User: The target is an ArsR family transcription regulator from Lactobacillaceae: MENEMDHEMIVKRLAELMPPTDELSRITAIFKALGDPTRARIIYALAVSKLSVGELATGLALTQSNVSHQLTVLKQLKLVVGTRNGRNVHYQLADKHIISIFQQVAAHAEEADN
The starting antibody Fv, numbered sequentially along each chain (H: heavy, L: light): VH: DVQLQESGPSLVKPSQTLSLTCSVTGDDVSMYQVSWIRKFPGNRLEYMGFVLAFGTIAYNPSLKSRISITRDTSKNQYYLDLNSVTTEDTATYYCANGPLEYWGQGTLVTVSA VL: DIVLTQSPATLSVTPGNSVSLSCRASQSVGQLLHWYQQKSHESPRLLIKYVKFLDSGIPSRFSGSGSGTDFTLSINSVETEDFGMYFCQQVFQRHSTFGGGTKLEIK

Reply: All structures and binding effects here are computed and would need confirming by experiment.

User: Say we engineer H:L52F and L:Q93N into the binder. Gain, loss, or no real change in binding?

Reply: A predicted gain. In CDR-H2, H:Leu52 only grazes target Val48, whereas H:Phe52 packs against Tyr44, Ala47 and Val48 on a target helix, though H:Gln33 loses its packing on Val48. Position L:93 makes no steady contact either way. The ring covering a hydrophobic patch is the likelier cause, but neither substitution is tested alone. This variant becomes the current lead.

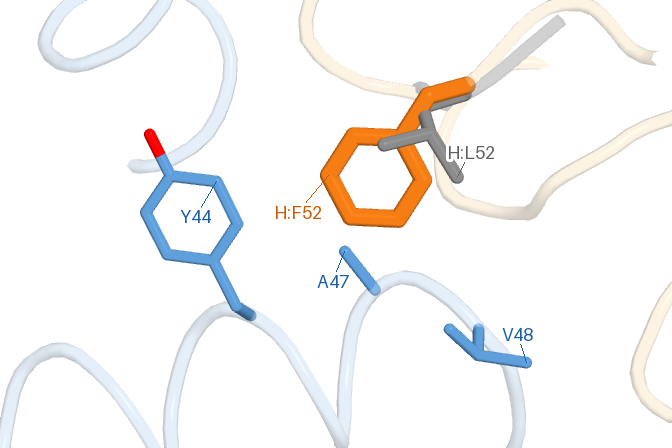
H:L52F beside target Tyr44, Ala47 and Val48, with the old side chain gray, the new one orange and target residues blue. Throughout, dashed lines are the polar contacts of just the one model drawn; only those that persist from model to model count as bonds in the text.

User: How does the H:A58S variant bind compared with the current lead?

Reply: About as well, by prediction. Neither alanine nor serine at this CDR-H2 position keeps in touch with the target, so the hydroxyl has no evident partner there. H:Ala58 stays.

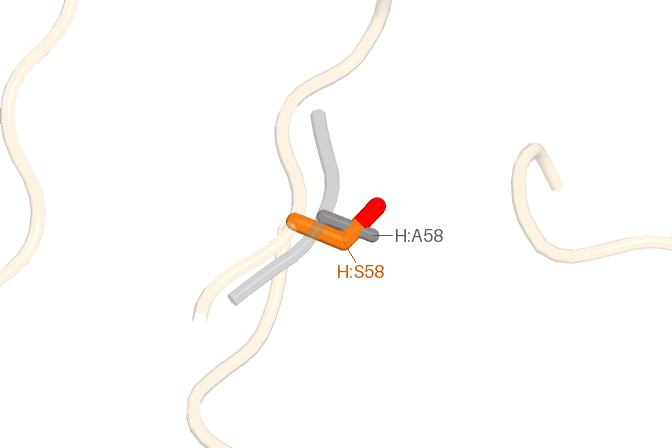
H:A58S, with no target residue close enough to draw.

User: Could H:F54D give a tighter hold on the target?

Reply: No, a far looser one is predicted. H:Phe54 of CDR-H2 nestles among target Ile43, Tyr44, Ala47, Ile99 and Phe102. With aspartate, no reliable binding pose emerges, probably because a small, charged side chain is costly to bury and leaves this hydrophobic pocket unfilled.

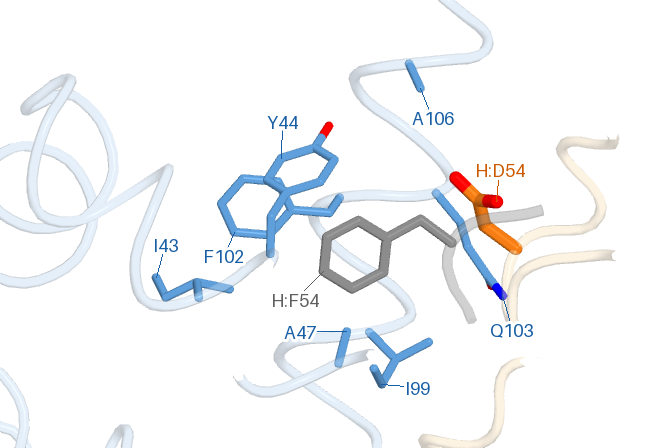
H:F54D laid onto the earlier pose, near target Tyr44, Ala47, Ile99 and Phe102.

User: With L:F53S, would you call the binder stronger or weaker?

Reply: Weaker, as modelled. L:Phe53 of CDR-L2 lies against Gly54, Glu55 and Thr58 on another target helix. Serine hydrogen-bonds to Glu55, and H:Tyr32 picks up target Val48, but these apparently cannot replace the ring's broad packing.

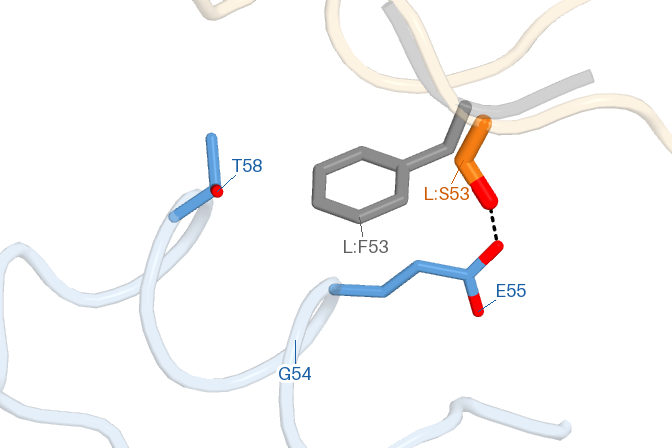
L:F53S beside target Gly54, Glu55 and Thr58.

User: Do H:F52Y and L:Y50D bring a gain, a loss or no real change?

Reply: A large predicted loss. H:Phe52 covers target Tyr44, Ala47 and Val48, while L:Tyr50 of CDR-L2 covers Glu55, Thr58 and Gly59. The variant cannot be placed with confidence. Aspartate near Glu55 could be repelled, and the new hydroxyl could crowd the hydrophobic patch; either might be responsible.

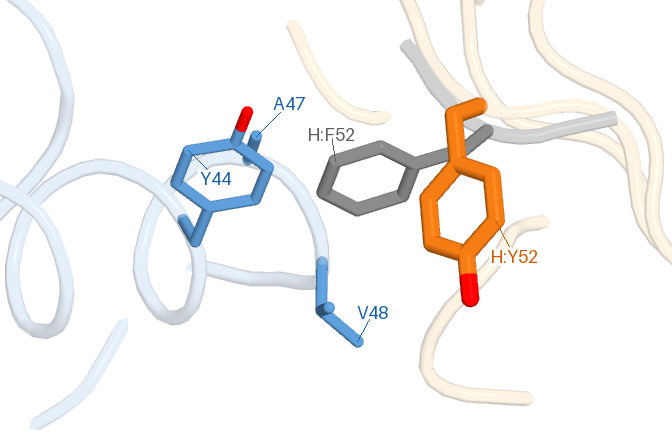
H:F52Y laid onto the earlier pose, near target Tyr44, Ala47 and Val48.

User: Describe how a variant with H:P99E and L:Y50R binds.

Reply: Far more weakly than the current lead, the predictions say. H:Pro99 of CDR-H3 rests on target loop residue Ser49, and L:Tyr50 on the Glu55 helix. With both packing residues turned into charges, no convincing pose remains. Arginine might seem a partner for Glu55, but no benefit shows in this pairing.

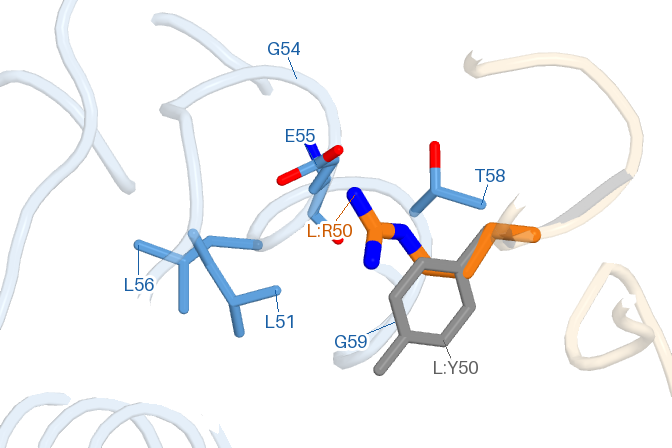
L:Y50R laid onto the earlier pose, near target Glu55, Thr58 and Gly59.

User: Could L:S56T tighten the hold?

Reply: No, the predicted hold stays similar. L:Ser56 of CDR-L2 just brushes Asn85 on a target strand, and threonine hydrogen-bonds to it. Such a bond may add little where water can serve equally well. The current lead keeps serine.

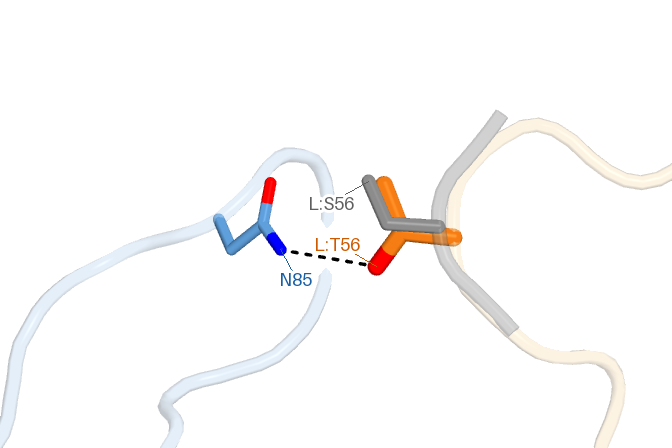
L:S56T beside target Asn85.

User: Would H:Y32D with L:K49D make a stronger or weaker binder?

Reply: Much weaker, by prediction. H:Tyr32 of CDR-H1 packs on target Ser49 and Lys50, and framework residue L:Lys49 forms a salt bridge with Glu55. The variant has no dependable pose. Losing the ring and turning an attraction into a likely repulsion could both contribute.

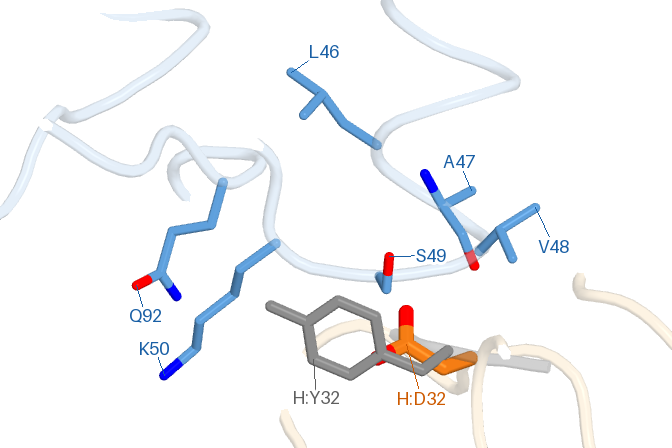
H:Y32D laid onto the earlier pose, near target Val48, Ser49 and Lys50.

User: Say we introduce H:F54H and L:Y50R. Gain, loss or neither?

Reply: A large computed loss. H:Phe54 fills the pocket by target Ile99 and Phe102, and L:Tyr50 lies along the Glu55 helix; once they are replaced, the pose is uncertain. Histidine keeps a ring but may be too polar, although the arginine alone could account for the result.

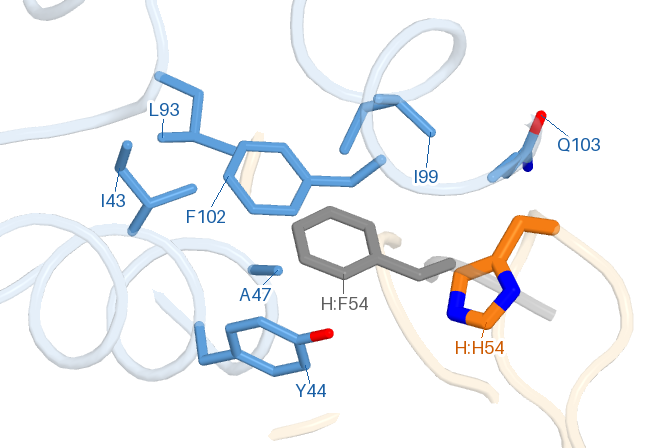
H:F54H laid onto the earlier pose, near target Tyr44, Ala47, Ile99 and Phe102.

User: How does the variant with L:F53Y and L:S56N compare?

Reply: It is expected to bind much as the current lead does. Like phenylalanine, L:Tyr53 packs on target Gly54 and Glu55, and it hydrogen-bonds to Thr58 and the Gly54 backbone. L:Asn56 skims Asn85 as serine does, and H:Tyr32 gains target Val48. Keeping the ring seems to matter more than adding hydrogen bonds. Neither substitution is carried forward.

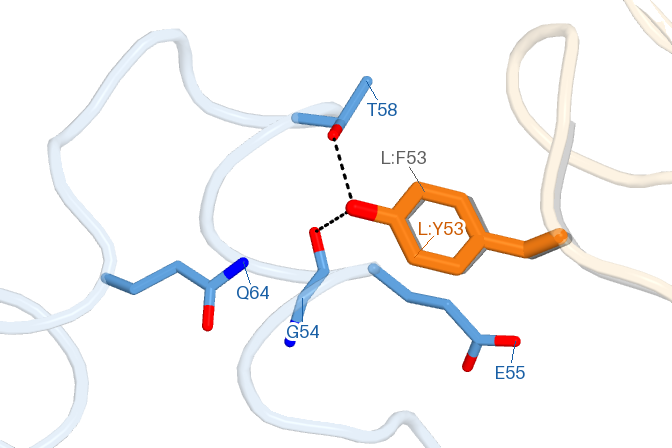
L:F53Y beside target Gly54, Glu55 and Thr58.

User: Could H:Y32F and H:F54L give a firmer grip?

Reply: No, the modelled grip loosens. The pose shifts: H:Phe32 sits on target Ala47 and Ile99, whereas tyrosine touches Ser49 and Lys50. H:Leu54 keeps Tyr44 and Phe102 and adds Gln103, but lacks the ring's contacts with Ile43, Ala47 and Ile99. H:Met31 also loses Leu93, Asp95 and Ile99. The tyrosine hydroxyl may help position CDR-H1, though this pair cannot establish that.

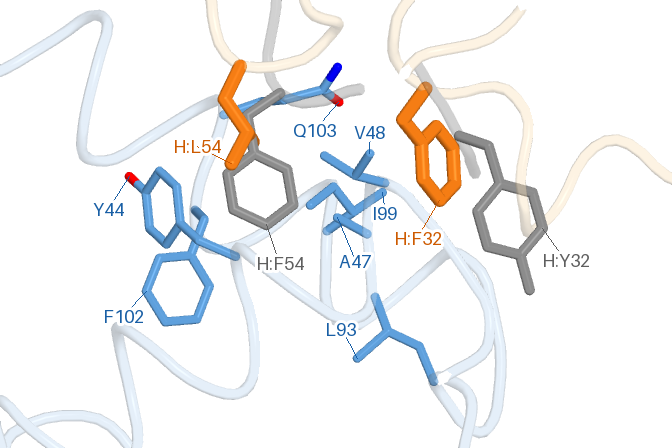
H:F54L and H:Y32F near target Tyr44, Ala47, Ile99 and Phe102.

User: And with L:L32S and L:Y50N, stronger or weaker?

Reply: Weaker, as computed. L:Leu32 of CDR-L1 packs on target Gly59, which serine no longer reaches. L:Asn50 only grazes Glu55 and Thr58, where tyrosine packs against them and Gly59. H:Val29 and H:Tyr32 gain Ile99, while H:Met31 loses it along with Leu93 and Asp95. Glycine leaves a helix surface open, and small polar side chains probably cover it poorly.

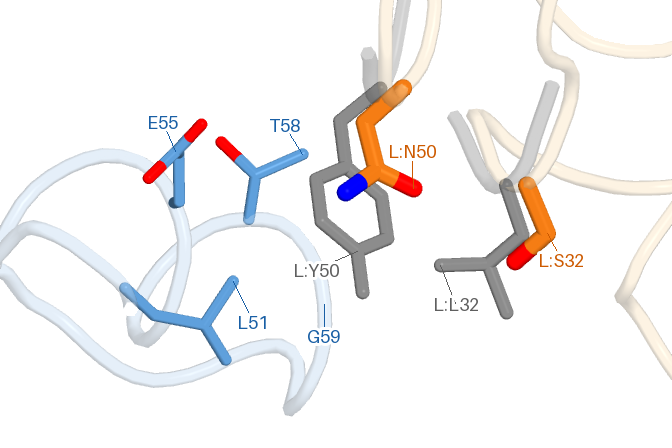
L:Y50N and L:L32S near target Glu55, Thr58 and Gly59.

User: What about H:F52N with H:F54L: gain, loss or no real change?

Reply: A predicted loss. H:Asn52 gives up the ring's packing on target Tyr44, Ala47 and Val48. H:Leu54 stays in the pocket, adding Gln103 but losing Ile43 and Phe102. H:Tyr32 and H:Gln33 gain contact with Val48, the latter including a backbone hydrogen bond, yet this apparently fails to compensate for the uncovered patch.

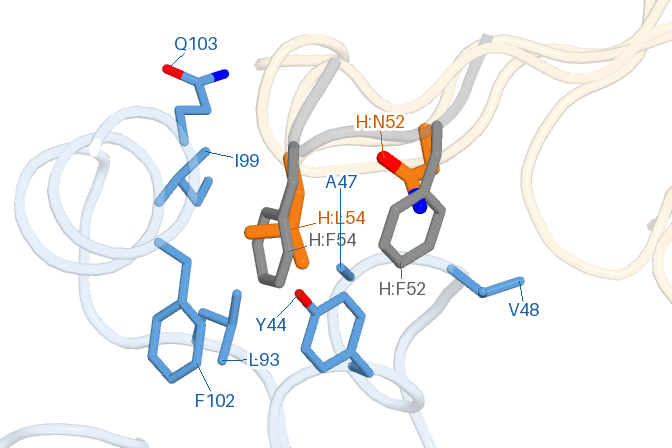
H:F54L and H:F52N near target Tyr44, Ala47, Val48 and Ile99.

User: Describe the binding with H:D28T and H:G98R.

Reply: It is predicted to be far weaker, with no trustworthy pose. In the current lead, H:Asp28 of CDR-H1 has no steady contact, while H:Gly98 of CDR-H3 lightly touches target Val48 and Ser49. Arginine may not fit there or may distort the loop, but its effect is not isolated.

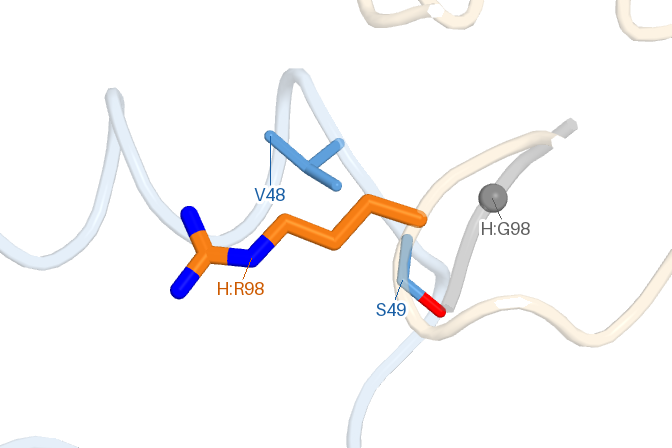
H:G98R beside target Val48 and Ser49.

User: Could H:F54L and H:P99L give a tighter hold?

Reply: Yes, a tighter hold is predicted. H:Leu99 reaches target Val48 as well as proline's partner, Ser49. H:Leu54 keeps Tyr44, Ile99 and Phe102, trading Ile43 and Ala47 for Gln103. H:Tyr32 and H:Gln33 gain packing on Val48, and H:Glu101 hydrogen-bonds to Ser49, while H:Met31 loses Ile99 and L:Phe53 loses Thr58. Since H:F54L also appears in variants predicted to be weaker, H:P99L may drive the gain, but it is never tried alone. Both enter the current lead.

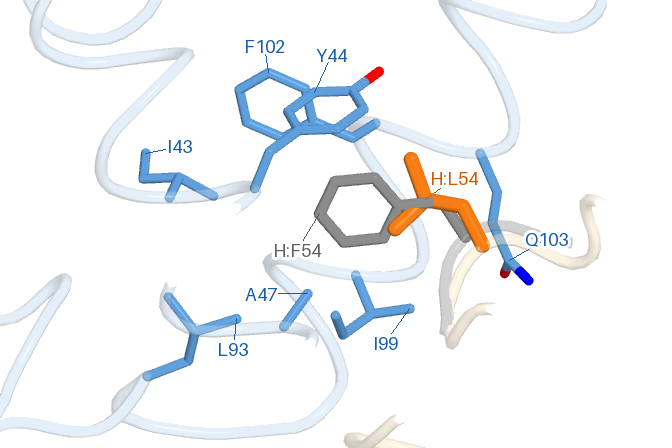
H:F54L near target Tyr44, Ile99, Phe102 and Gln103.

User: Would H:D28S with L:Y50R be stronger or weaker?

Reply: Far weaker, by prediction. H:Asp28 now touches target Lys96, and L:Tyr50 still covers Glu55, Thr58 and Gly59; the variant finds no credible pose. Every trial with L:Y50R ends this way, whatever its partner, which suggests that arginine cannot stand in for the flat ring.

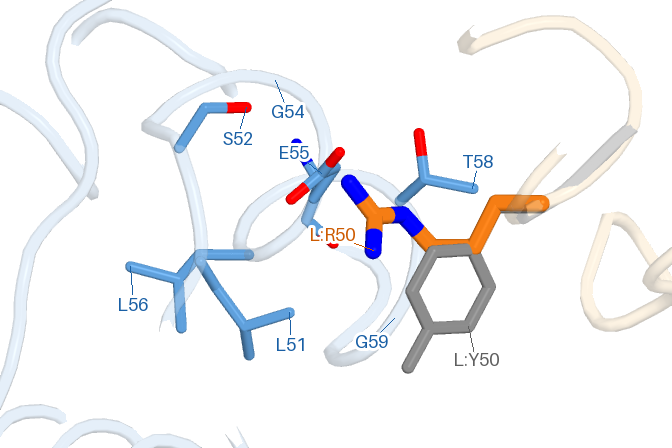
L:Y50R laid onto the earlier pose, near target Glu55, Thr58 and Gly59.

User: Say we make H:F52Y and L:F53L. Gain, loss or neither?

Reply: A large modelled loss. H:Phe52 sits on target Tyr44, Ala47 and Val48, and L:Phe53 on Gly54 and Glu55, but the variant's placement is unreliable. This echoes the earlier H:F52Y trial, hinting that a hydroxyl is unwelcome there, though losing the light-chain ring may also hurt.

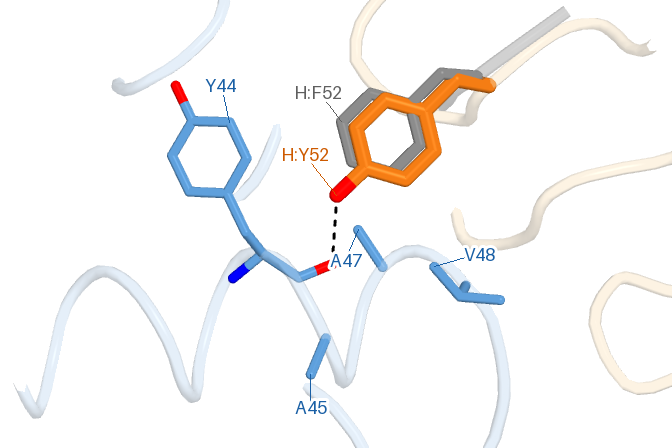
H:F52Y near target Tyr44, Ala47 and Val48.

User: How does the H:V34S variant bind compared with the current lead?

Reply: More tightly, as predicted. Neither valine nor serine at this CDR-H1 position makes steady contact, but H:Asp28 gains a salt bridge with target Lys96. The smaller side chain may let the loop settle differently, though the contacts do not show how. This becomes the current lead.

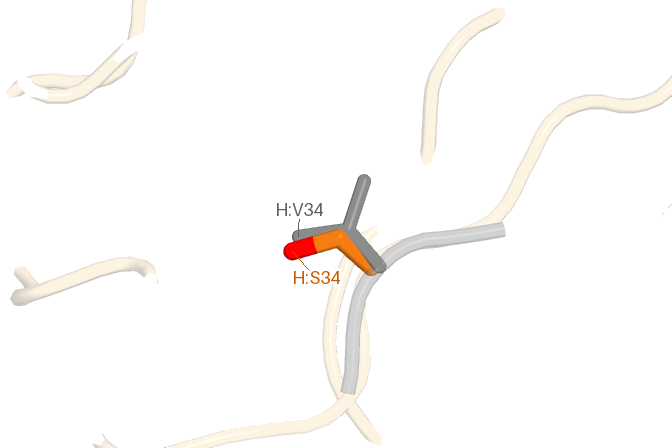
H:V34S, with no target residue near enough to draw.

User: Which design comes out best overall?

Reply: That one, carrying H:V34S, H:L52F, H:F54L, H:P99L and L:Q93N. It has a confident modelled interface and is predicted to bind far better than the start.

Its sequence: VH: DVQLQESGPSLVKPSQTLSLTCSVTGDDVSMYQSSWIRKFPGNRLEYMGFVFALGTIAYNPSLKSRISITRDTSKNQYYLDLNSVTTEDTATYYCANGLLEYWGQGTLVTVSA VL: DIVLTQSPATLSVTPGNSVSLSCRASQSVGQLLHWYQQKSHESPRLLIKYVKFLDSGIPSRFSGSGSGTDFTLSINSVETEDFGMYFCQQVFNRHSTFGGGTKLEIK

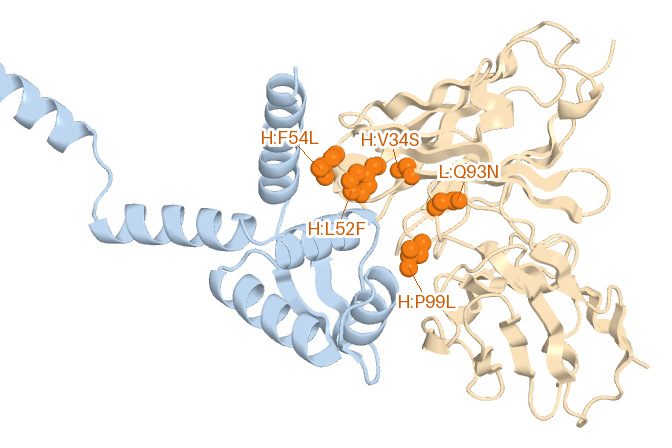
The whole final complex, with the target pale blue, the binder pale orange and side chains that differ from the start as orange spheres.

User: What does this target want from a binder?

Reply: The predictions favor hydrophobic cover for the target helices around Tyr44 and Phe102: phenylalanine at H:52, and leucine or phenylalanine at H:54. Along target residues 47 to 51, they favor H:Tyr32, backbone hydrogen bonds from H:Gln33, and H:Leu99, which packs on Leu51 in the final model. Serine is preferred to valine at H:34, apparently indirectly.

On the target helix bearing Glu55, Thr58 and Gly59, they favor aromatic rings at L:50 and L:53, with L:Leu32 alongside. The final model's salt bridges pair L:Lys49 with Glu55, H:Asp28 with Lys96 and H:Asp27 with Lys50, though none is tested in isolation.

The predictions argue most directly against aspartate at H:54 and serine at L:53. Paired substitutions also caution against charged or small polar residues at L:50, tyrosine or asparagine at H:52, arginine at H:98, and aspartate at H:32 or L:49. Overall, they favor preserving close packing over trading it for extra hydrogen bonds.